Mutating a minibinder against a spider alpha-tocopherol transfer protein

The target is the alpha-tocopherol transfer protein of Araneus ventricosus.

Target sequence: MWVKGLTPSLVKRAEIELNETPATRTAALEELILAIKDEPGFTPLMDEEFLLRFLRAKKFEVSRAFNTLKNYYDFKHRYSGDITDFLPKDLKSVFEADKVLGSPKRGFDGEGILILSAGSFNIDKFTPEQLFATTLVTAEIGIEAEFAQVCGCRIIFDFGGLTWWKLKHYVNPSFIGGVCKAIQDVMPIRICGIHVVNEPVYFTCAYQTIKPILSKKLKERVCIYFY

Starting binder sequence: MSSDSGRTVRILGVEMTESEARVVLRELSKLSKKKQEKVARIIRNLVEAAPERAKNDPDFKMFLYYTLLMLIGILGAQ

Predicted complex (target, then binder):
Amino acid sequence: MWVKGLTPSLVKRAEIELNETPATRTAALEELILAIKDEPGFTPLMDEEFLLRFLRAKKFEVSRAFNTLKNYYDFKHRYSGDITDFLPKDLKSVFEADKVLGSPKRGFDGEGILILSAGSFNIDKFTPEQLFATTLVTAEIGIEAEFAQVCGCRIIFDFGGLTWWKLKHYVNPSFIGGVCKAIQDVMPIRICGIHVVNEPVYFTCAYQTIKPILSKKLKERVCIYFY
Amino acid sequence: MSSDSGRTVRILGVEMTESEARVVLRELSKLSKKKQEKVARIIRNLVEAAPERAKNDPDFKMFLYYTLLMLIGILGAQ
């Protein structure tokens, strides 16, 4: 029974897809710890389980994992009180609105699935920052599960019920910049795909306009479903 | 005496109110000159490529304004 750690199939998958073996895990953790100690003024959590999330997210490329770890702490500092560091009581009612959901079902390739109901979110009661903060907390809880660290995640954005009046609350440059940064290279999670459903008119035109300035990773992951 | 309700201006080919223009110009000025030129080029191309019927569609005008703000936000985060 494999109640702790990875199942045998996930061990194999981690080896093949992430270059994770007991030997590479030990060597990469030691290298990452040395990089942290060499960085002046940088005092992150040193728990091996925490650091391993970053190594898995970057397929055991230690320099990239270290950069993401620095970006993770820079992001939390920069957006403290706006998107990060909410008290649990501040997000309780946002969670109860059920507009951020971790699916009990996994994707075809074993991915975790996160569903954001941004269009029906009550922007009169809550802020876009609260929605995003709740999403980040849900993602951090989800990546405690090792299957999600190995298999990655897919995000479904549901814009059903979005109006131009609601959209004005989501679209400000600072908030959009923060969301874009968090998706690209801040969280220790592999985003395998981003799926947009119930998009408003002209959304495809907006995406095609924005696509050239998105990071290479993000451009490959954004998918639009038309139904 | 000027009126708030009827006045529009054009920024980068996008029609908007004076208050919207102030927001756009403020946020645009936070970008490097190279990034400002990139925003301008992208938006101009979008406006020029649009079908003529879309140019008079109120939803298309709103889409242009919000796309402009999104471009500024994304480039500002890079």

Every structure here, and every gain, loss or lack of change, is estimated by computation rather than measured.

The first trial changes the binder's tyrosine 66 to arginine, leucine 75 to valine and glutamine 78 to glutamate. Predicted binding is greatly reduced, and no reliable complex emerges. In the starting design, Tyr66 on the third helix lies against the target's Trp164, Leu167, Lys168 and Val171, while Leu75 and Gln78 meet target Ile213. Arginine would bring a positive charge to a largely nonpolar patch beside a lysine, a plausible problem, though the other mutations may contribute.

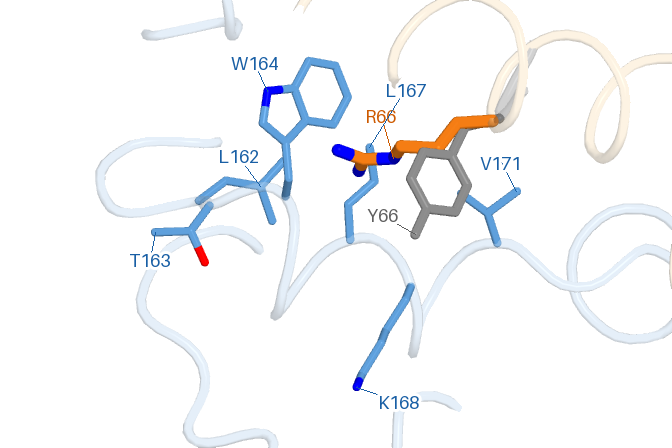
Tyrosine 66 to arginine, overlaid on the earlier pose near target Trp164, Leu167 and Lys168, with the old side chain gray, the new one orange and target residues blue. Dashes in these pictures mark polar contacts in a single prediction; the description keeps to bonds found in a majority of the models.

Trial 2 returns to the starting design and mutates glutamate 27 to leucine, leucine 46 to isoleucine and phenylalanine 63 to tyrosine. The calculation strongly disfavors this variant and cannot place it with confidence. Originally, Glu27 touches target Pro173, Leu46 touches target Thr209, and Phe63 rests on the target's Tyr202, Cys205 and Ala206. Tyrosine's added hydroxyl may lack room or a partner there, but its effect is not isolated.

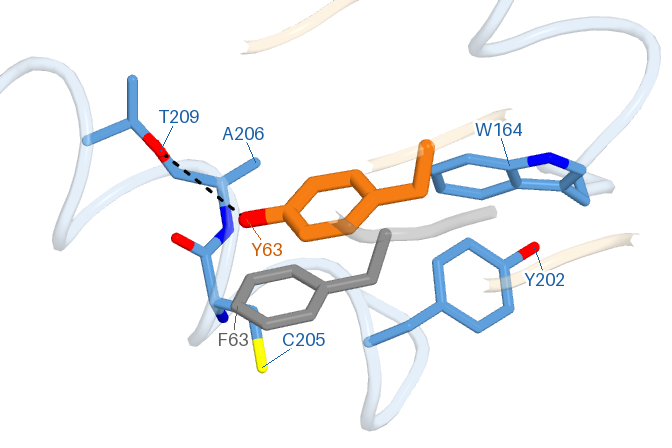
Phenylalanine 63 to tyrosine, with target Tyr202, Cys205 and Ala206.

In trial 3, methionine 70 to tryptophan and isoleucine 74 to valine give a far poorer predicted binder, with no dependable pose. Both original side chains reach from the third helix into a hydrophobic stretch of the target, Met70 toward Val171, Ile176 and Ile210, and Ile74 toward Ile176, Cys180, Ile213 and Leu214. Tryptophan may crowd the first site, and valine may underfill the second.

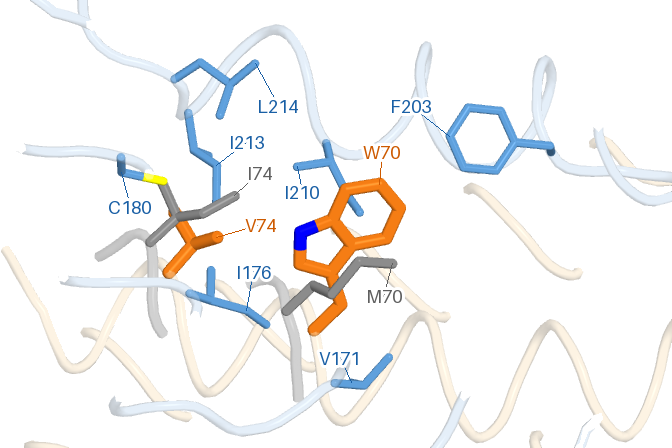
Methionine 70 to tryptophan and isoleucine 74 to valine, among target Ile176, Cys180, Ile210 and Ile213.

Trial 4 changes two loop residues, alanine 54 to methionine and glutamine 78 to valine. Predicted binding is essentially unchanged. Methionine reaches target Tyr202, which alanine only grazes, while valine gives up glutamine's hydrogen bond to the backbone of target Ile213 and merely brushes target Gln184. The effects may cancel, or both may be small. The starting design remains the best design so far.

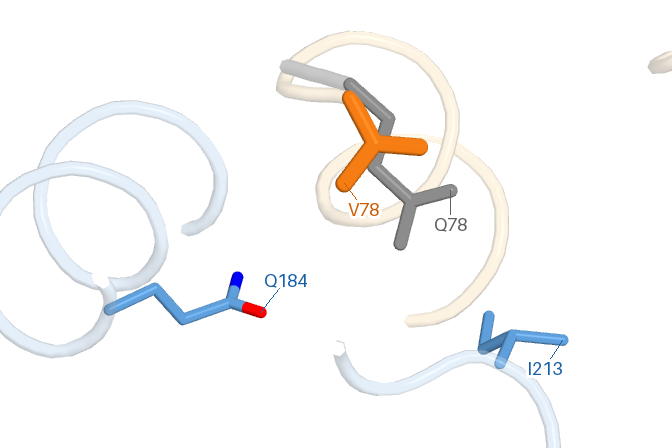
Glutamine 78 to valine, with target Gln184 and Ile213.

With phenylalanine 63 to leucine and tyrosine 66 to lysine, in trial 5, the modelled interaction gets much weaker, leaving no trustworthy pose. The aromatic rings that covered target Tyr202 and Trp164 are both removed. As in the first trial, position 66 acquires a positive charge near target Lys168, so repulsion is a reasonable suspicion, although leucine could also fit poorly at 63.

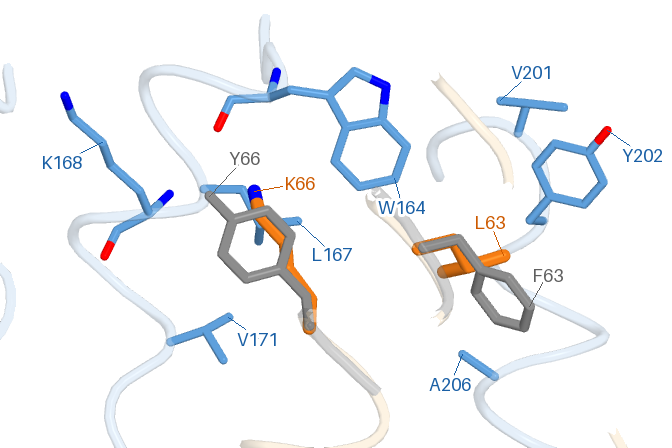
Phenylalanine 63 to leucine and tyrosine 66 to lysine, overlaid on the earlier pose beside target Trp164, Lys168 and Tyr202.

Trial 6 pairs phenylalanine 60 to glutamate with alanine 77 to methionine. The combination is predicted to be very harmful, and the binder's placement becomes uncertain. Phe60 had leaned on target Tyr202, a contact a charged carboxylate would imitate poorly. Ala77 had sat against target Gly177, where the helices may approach too closely for a long side chain.

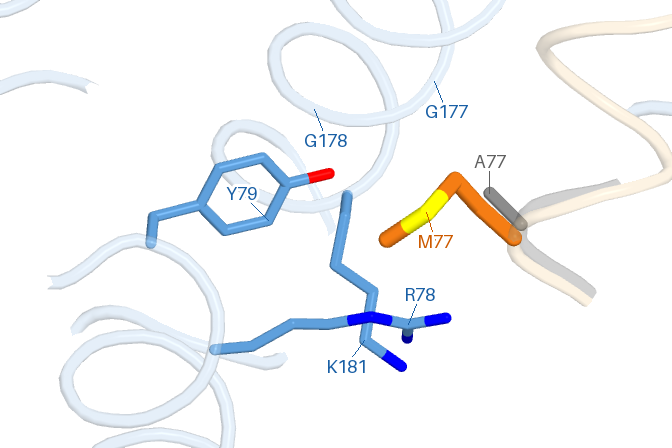
Alanine 77 to methionine, near target Gly177 and Lys181.

Trial 7 brings phenylalanine 63 to methionine and leucine 69 to valine, and predicted binding is improved. Met63 keeps the contacts with target Tyr202 and Ala206 and exchanges Cys205 for Trp164. Val69 stays on target Val171 and Pro173 and adds Asn172. Between them, the binder's Tyr66 gains hydrogen bonds to the backbone of target Trp164 and Lys168. A flexible, unbranched methionine may let the helix settle more closely, though valine could share the credit. Both mutations are carried forward.

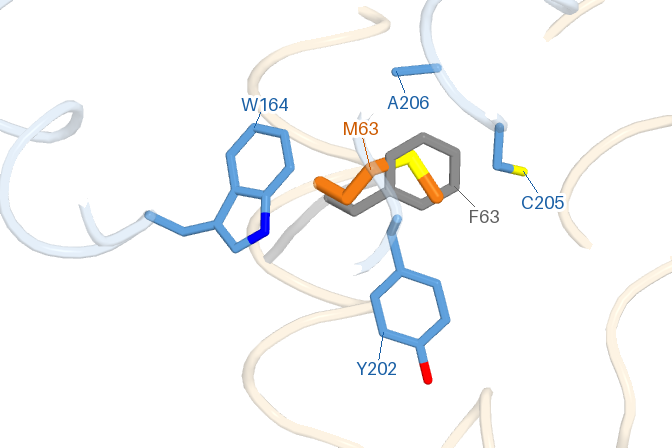
Phenylalanine 63 to methionine, with target Trp164, Tyr202, Cys205 and Ala206.

Trial 8 adds methionine 62 to alanine, tyrosine 66 to leucine and methionine 70 to phenylalanine. The calculation favors this set over the best design so far. Ala62 still touches target Trp164 but no longer Trp165. Leu66 holds the target's Trp164, Leu167 and Lys168 without tyrosine's hydrogen bonds, so those bonds appear dispensable. Phe70 meets target Ile176 and Ile210 as methionine did, perhaps filling the space more fully. The binder's Tyr65 and Thr67 also gain contact with target Lys168 and Ile210, respectively. All three mutations are kept.

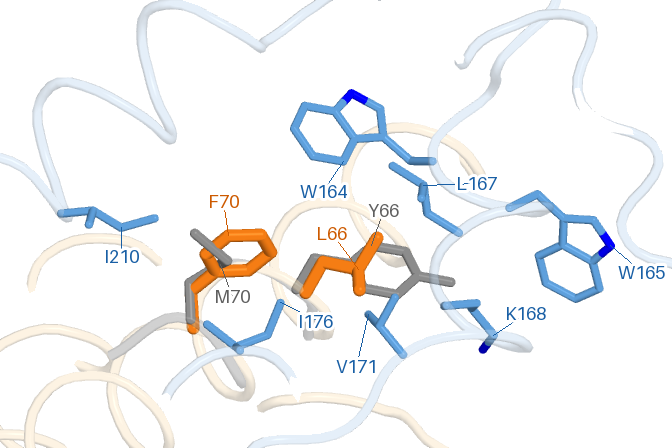
Tyrosine 66 to leucine and methionine 70 to phenylalanine, with target Trp164, Leu167, Ile176 and Ile210.

Trial 9 shortens two side chains on the second helix, isoleucine 42 to valine and leucine 46 to alanine. The pair is predicted to be harmless but no help, and is not retained. Val42 makes firmer contact with target Ile213, while Ala46 nearly loses target Thr209. The binder's Asp57 also loses its hydrogen bond to target Tyr202. Tolerance of these shifts suggests that they involve the margins of the interface.

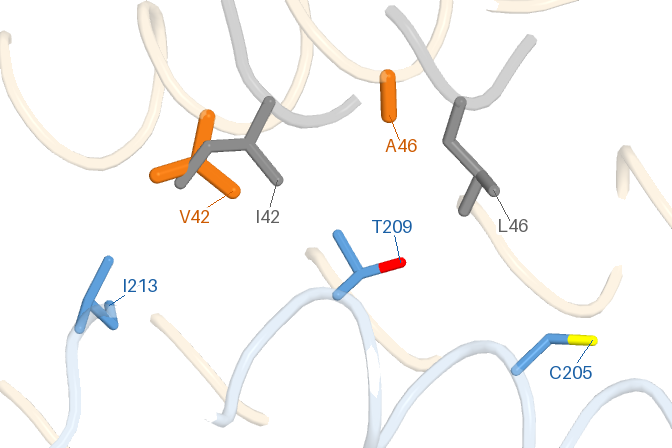
Isoleucine 42 to valine and leucine 46 to alanine, near target Thr209 and Ile213.

In trial 10 the mutations are methionine 63 to leucine, leucine 66 to lysine and valine 69 to methionine. Predicted binding falls sharply, with no credible complex to inspect. The replaced residues had spanned the target from Tyr202 through Trp164 to Pro173. Lysine again puts charge where a nonpolar contact had been, but it is again accompanied by leucine at 63, so their effects cannot be separated.

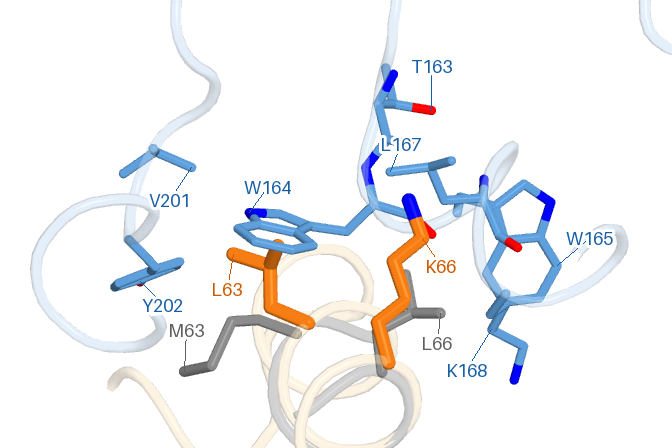
Methionine 63 to leucine and leucine 66 to lysine, overlaid on the earlier pose near target Trp164, Lys168 and Tyr202.

Trial 11 tests phenylalanine 70 to tyrosine with glycine 73 to alanine, and the modelled interaction gets weaker. Tyr70 keeps target Ile210 but trades Ile176 for Ala206. Ala73 now touches target Ile176, and the binder's Ala77 comes away from target Gly177. The hydroxyl may be unwelcome among hydrophobic residues, or the new methyl group may push the helices apart.

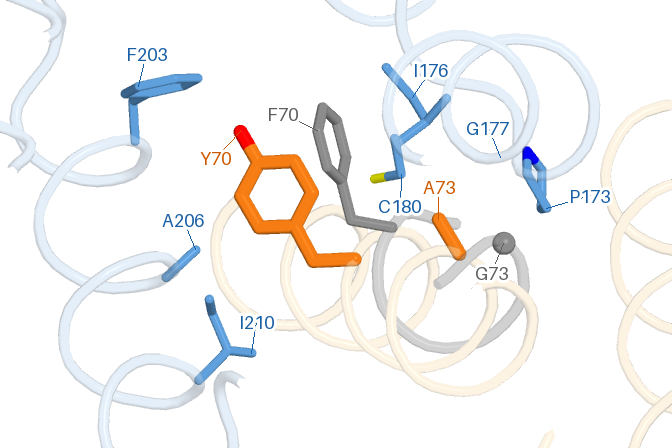
Phenylalanine 70 to tyrosine and glycine 73 to alanine, with target Ile176, Gly177, Ala206 and Ile210.

Aspartate 57 to tyrosine and valine 69 to threonine, in trial 12, yield a poorer predicted binder. Asp57 had hydrogen-bonded to target Tyr202, whereas tyrosine finds no lasting contact, and the binder's Phe60 also leaves that ring. Thr69 retains target Pro173 but loses Asn172. Since the Asp57 bond disappears without penalty in trial 9, the wider loss of packing, or threonine's polarity, may matter more.

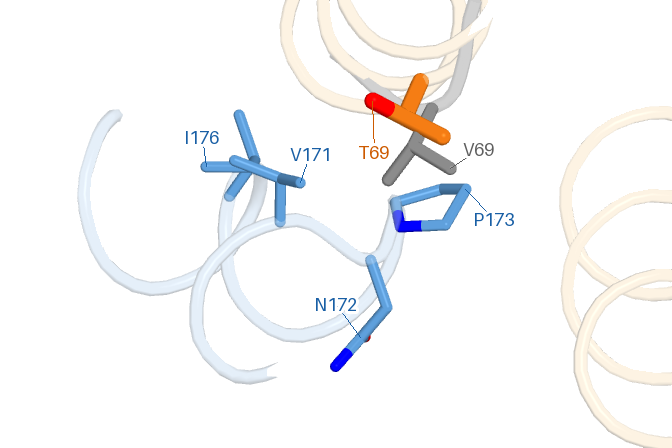
Valine 69 to threonine, beside target Asn172 and Pro173.

Trial 13 combines glutamate 20 to aspartate with methionine 63 to valine, and is disfavored by the calculation. On the first helix, Asp20 preserves the salt bridge to target Lys168. Val63 touches target Tyr202 and Cys205 but loses Trp164 and Ala206. The likelier cause is therefore valine, which is short and branched close to the backbone, a shape that also suits helices less well.

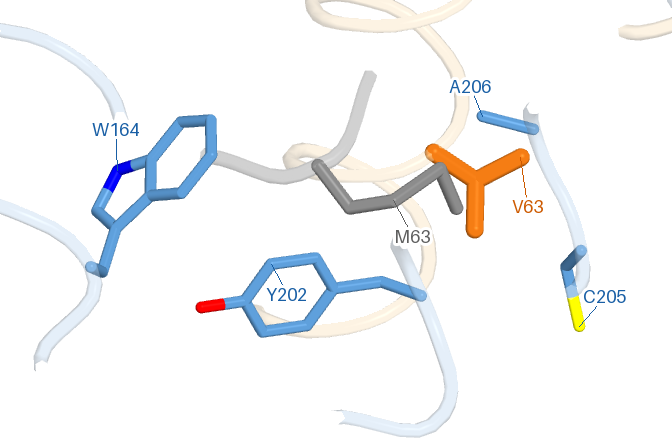
Methionine 63 to valine, with target Trp164, Tyr202, Cys205 and Ala206.

Trial 14 again uses glutamate 20 to aspartate, now with phenylalanine 70 to proline. Predicted binding is reduced. The salt bridge to target Lys168 survives, while Pro70 keeps target Ile210 and swaps Ile176 for Val171. Proline offers less nonpolar surface and cannot donate the backbone hydrogen bond a helix needs, which probably explains the decline, though aspartate is not tested alone.

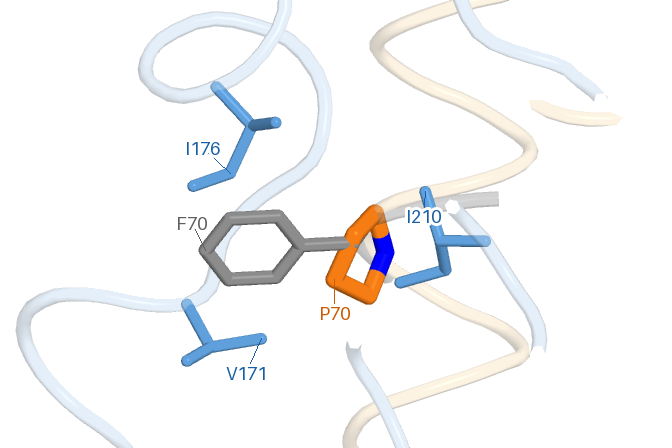
Phenylalanine 70 to proline, among target Val171, Ile176 and Ile210.

In trial 15, isoleucine 74 to tryptophan and leucine 75 to valine make the modelled interaction stronger. Trp74 keeps isoleucine's contacts with the target's Cys180, Ile213 and Leu214, extends to Ile183, Gln184 and Leu218, and hydrogen-bonds to the Ile213 backbone. Val75 largely withdraws from target Ile213. The contacts point to tryptophan filling a pocket that isoleucine left partly empty, although no variant isolates it. This becomes the best design so far.

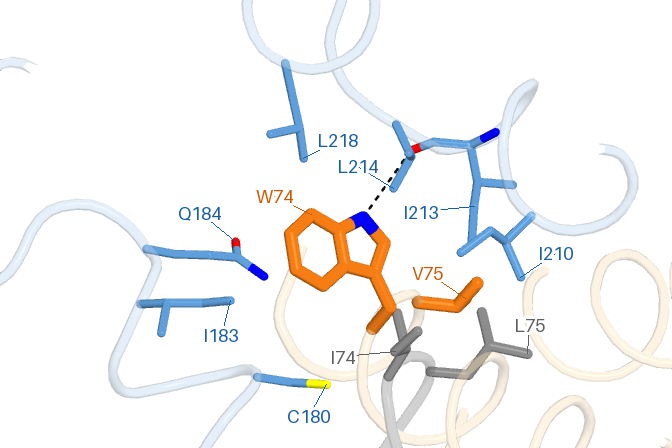
Isoleucine 74 to tryptophan and leucine 75 to valine, with target Cys180, Ile183, Ile213, Leu214 and Leu218.

Trial 16 introduces alanine 54 to glutamate and leucine 71 to histidine. Predicted binding stays about level, and neither is kept. Glu54 reaches target Tyr202. His71 keeps target Ile210, loses Ile213 and gains a hydrogen bond to Thr209. Meanwhile, the binder's Trp74 loses its backbone hydrogen bond and its contacts with target Leu214 and Leu218, so the gains may simply offset the losses.

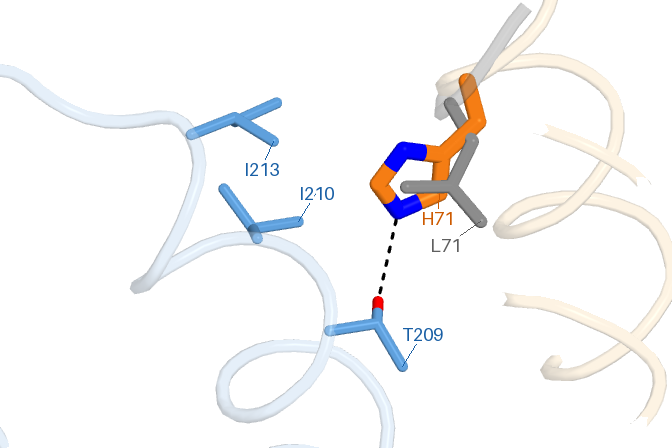
Leucine 71 to histidine, with target Thr209, Ile210 and Ile213.

The best design overall comes from trial 15. It carries Ala62, Met63, Leu66, Val69, Phe70, Trp74 and Val75, and is a far better predicted binder than the start, with a confidently modelled interface.

Final binder sequence: MSSDSGRTVRILGVEMTESEARVVLRELSKLSKKKQEKVARIIRNLVEAAPERAKNDPDFKAMLYLTLVFLIGWVGAQ

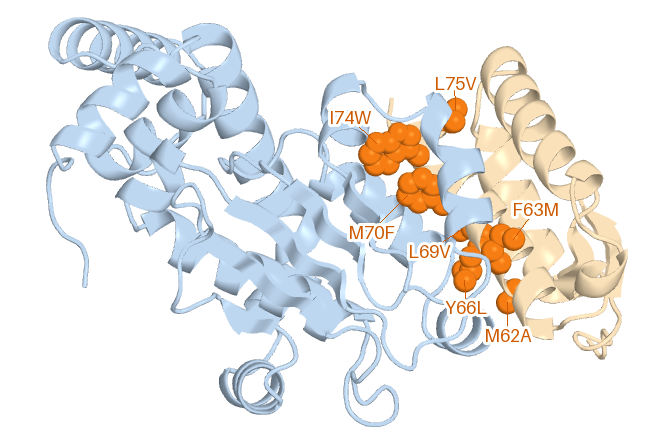
The final complex, with the target pale blue, the binder pale orange and the side chains that differ from the start as orange spheres.

For this target, the predictions favor a mostly hydrophobic face on the binder's third helix, with the caution that every mutation was tested in combination. They favor flexible methionine at 63 between target Trp164 and Tyr202, uncharged leucine at 66 against target Trp164 and Leu167, and compact valine at 69 on target Pro173. Further along, they favor phenylalanine at 70 against target Ile210 and tryptophan at 74 in the pocket lined by target Cys180, Ile183, Leu214 and Leu218. Around this core, the best design retains Phe60 on target Tyr202, Glu20 paired with target Lys168, and small residues at 73 and 77, while positions 42, 54, 71 and 78 appear more forgiving.

The calculations disfavor variants with a positive charge at 66, glutamate at 60, tyrosine or branched aliphatic residues at 63, tryptophan, tyrosine or proline at 70, or a smaller residue at 74. Extra bulk appears useful only where the target has room for it, and an added contact or hydrogen bond does not by itself improve predicted binding.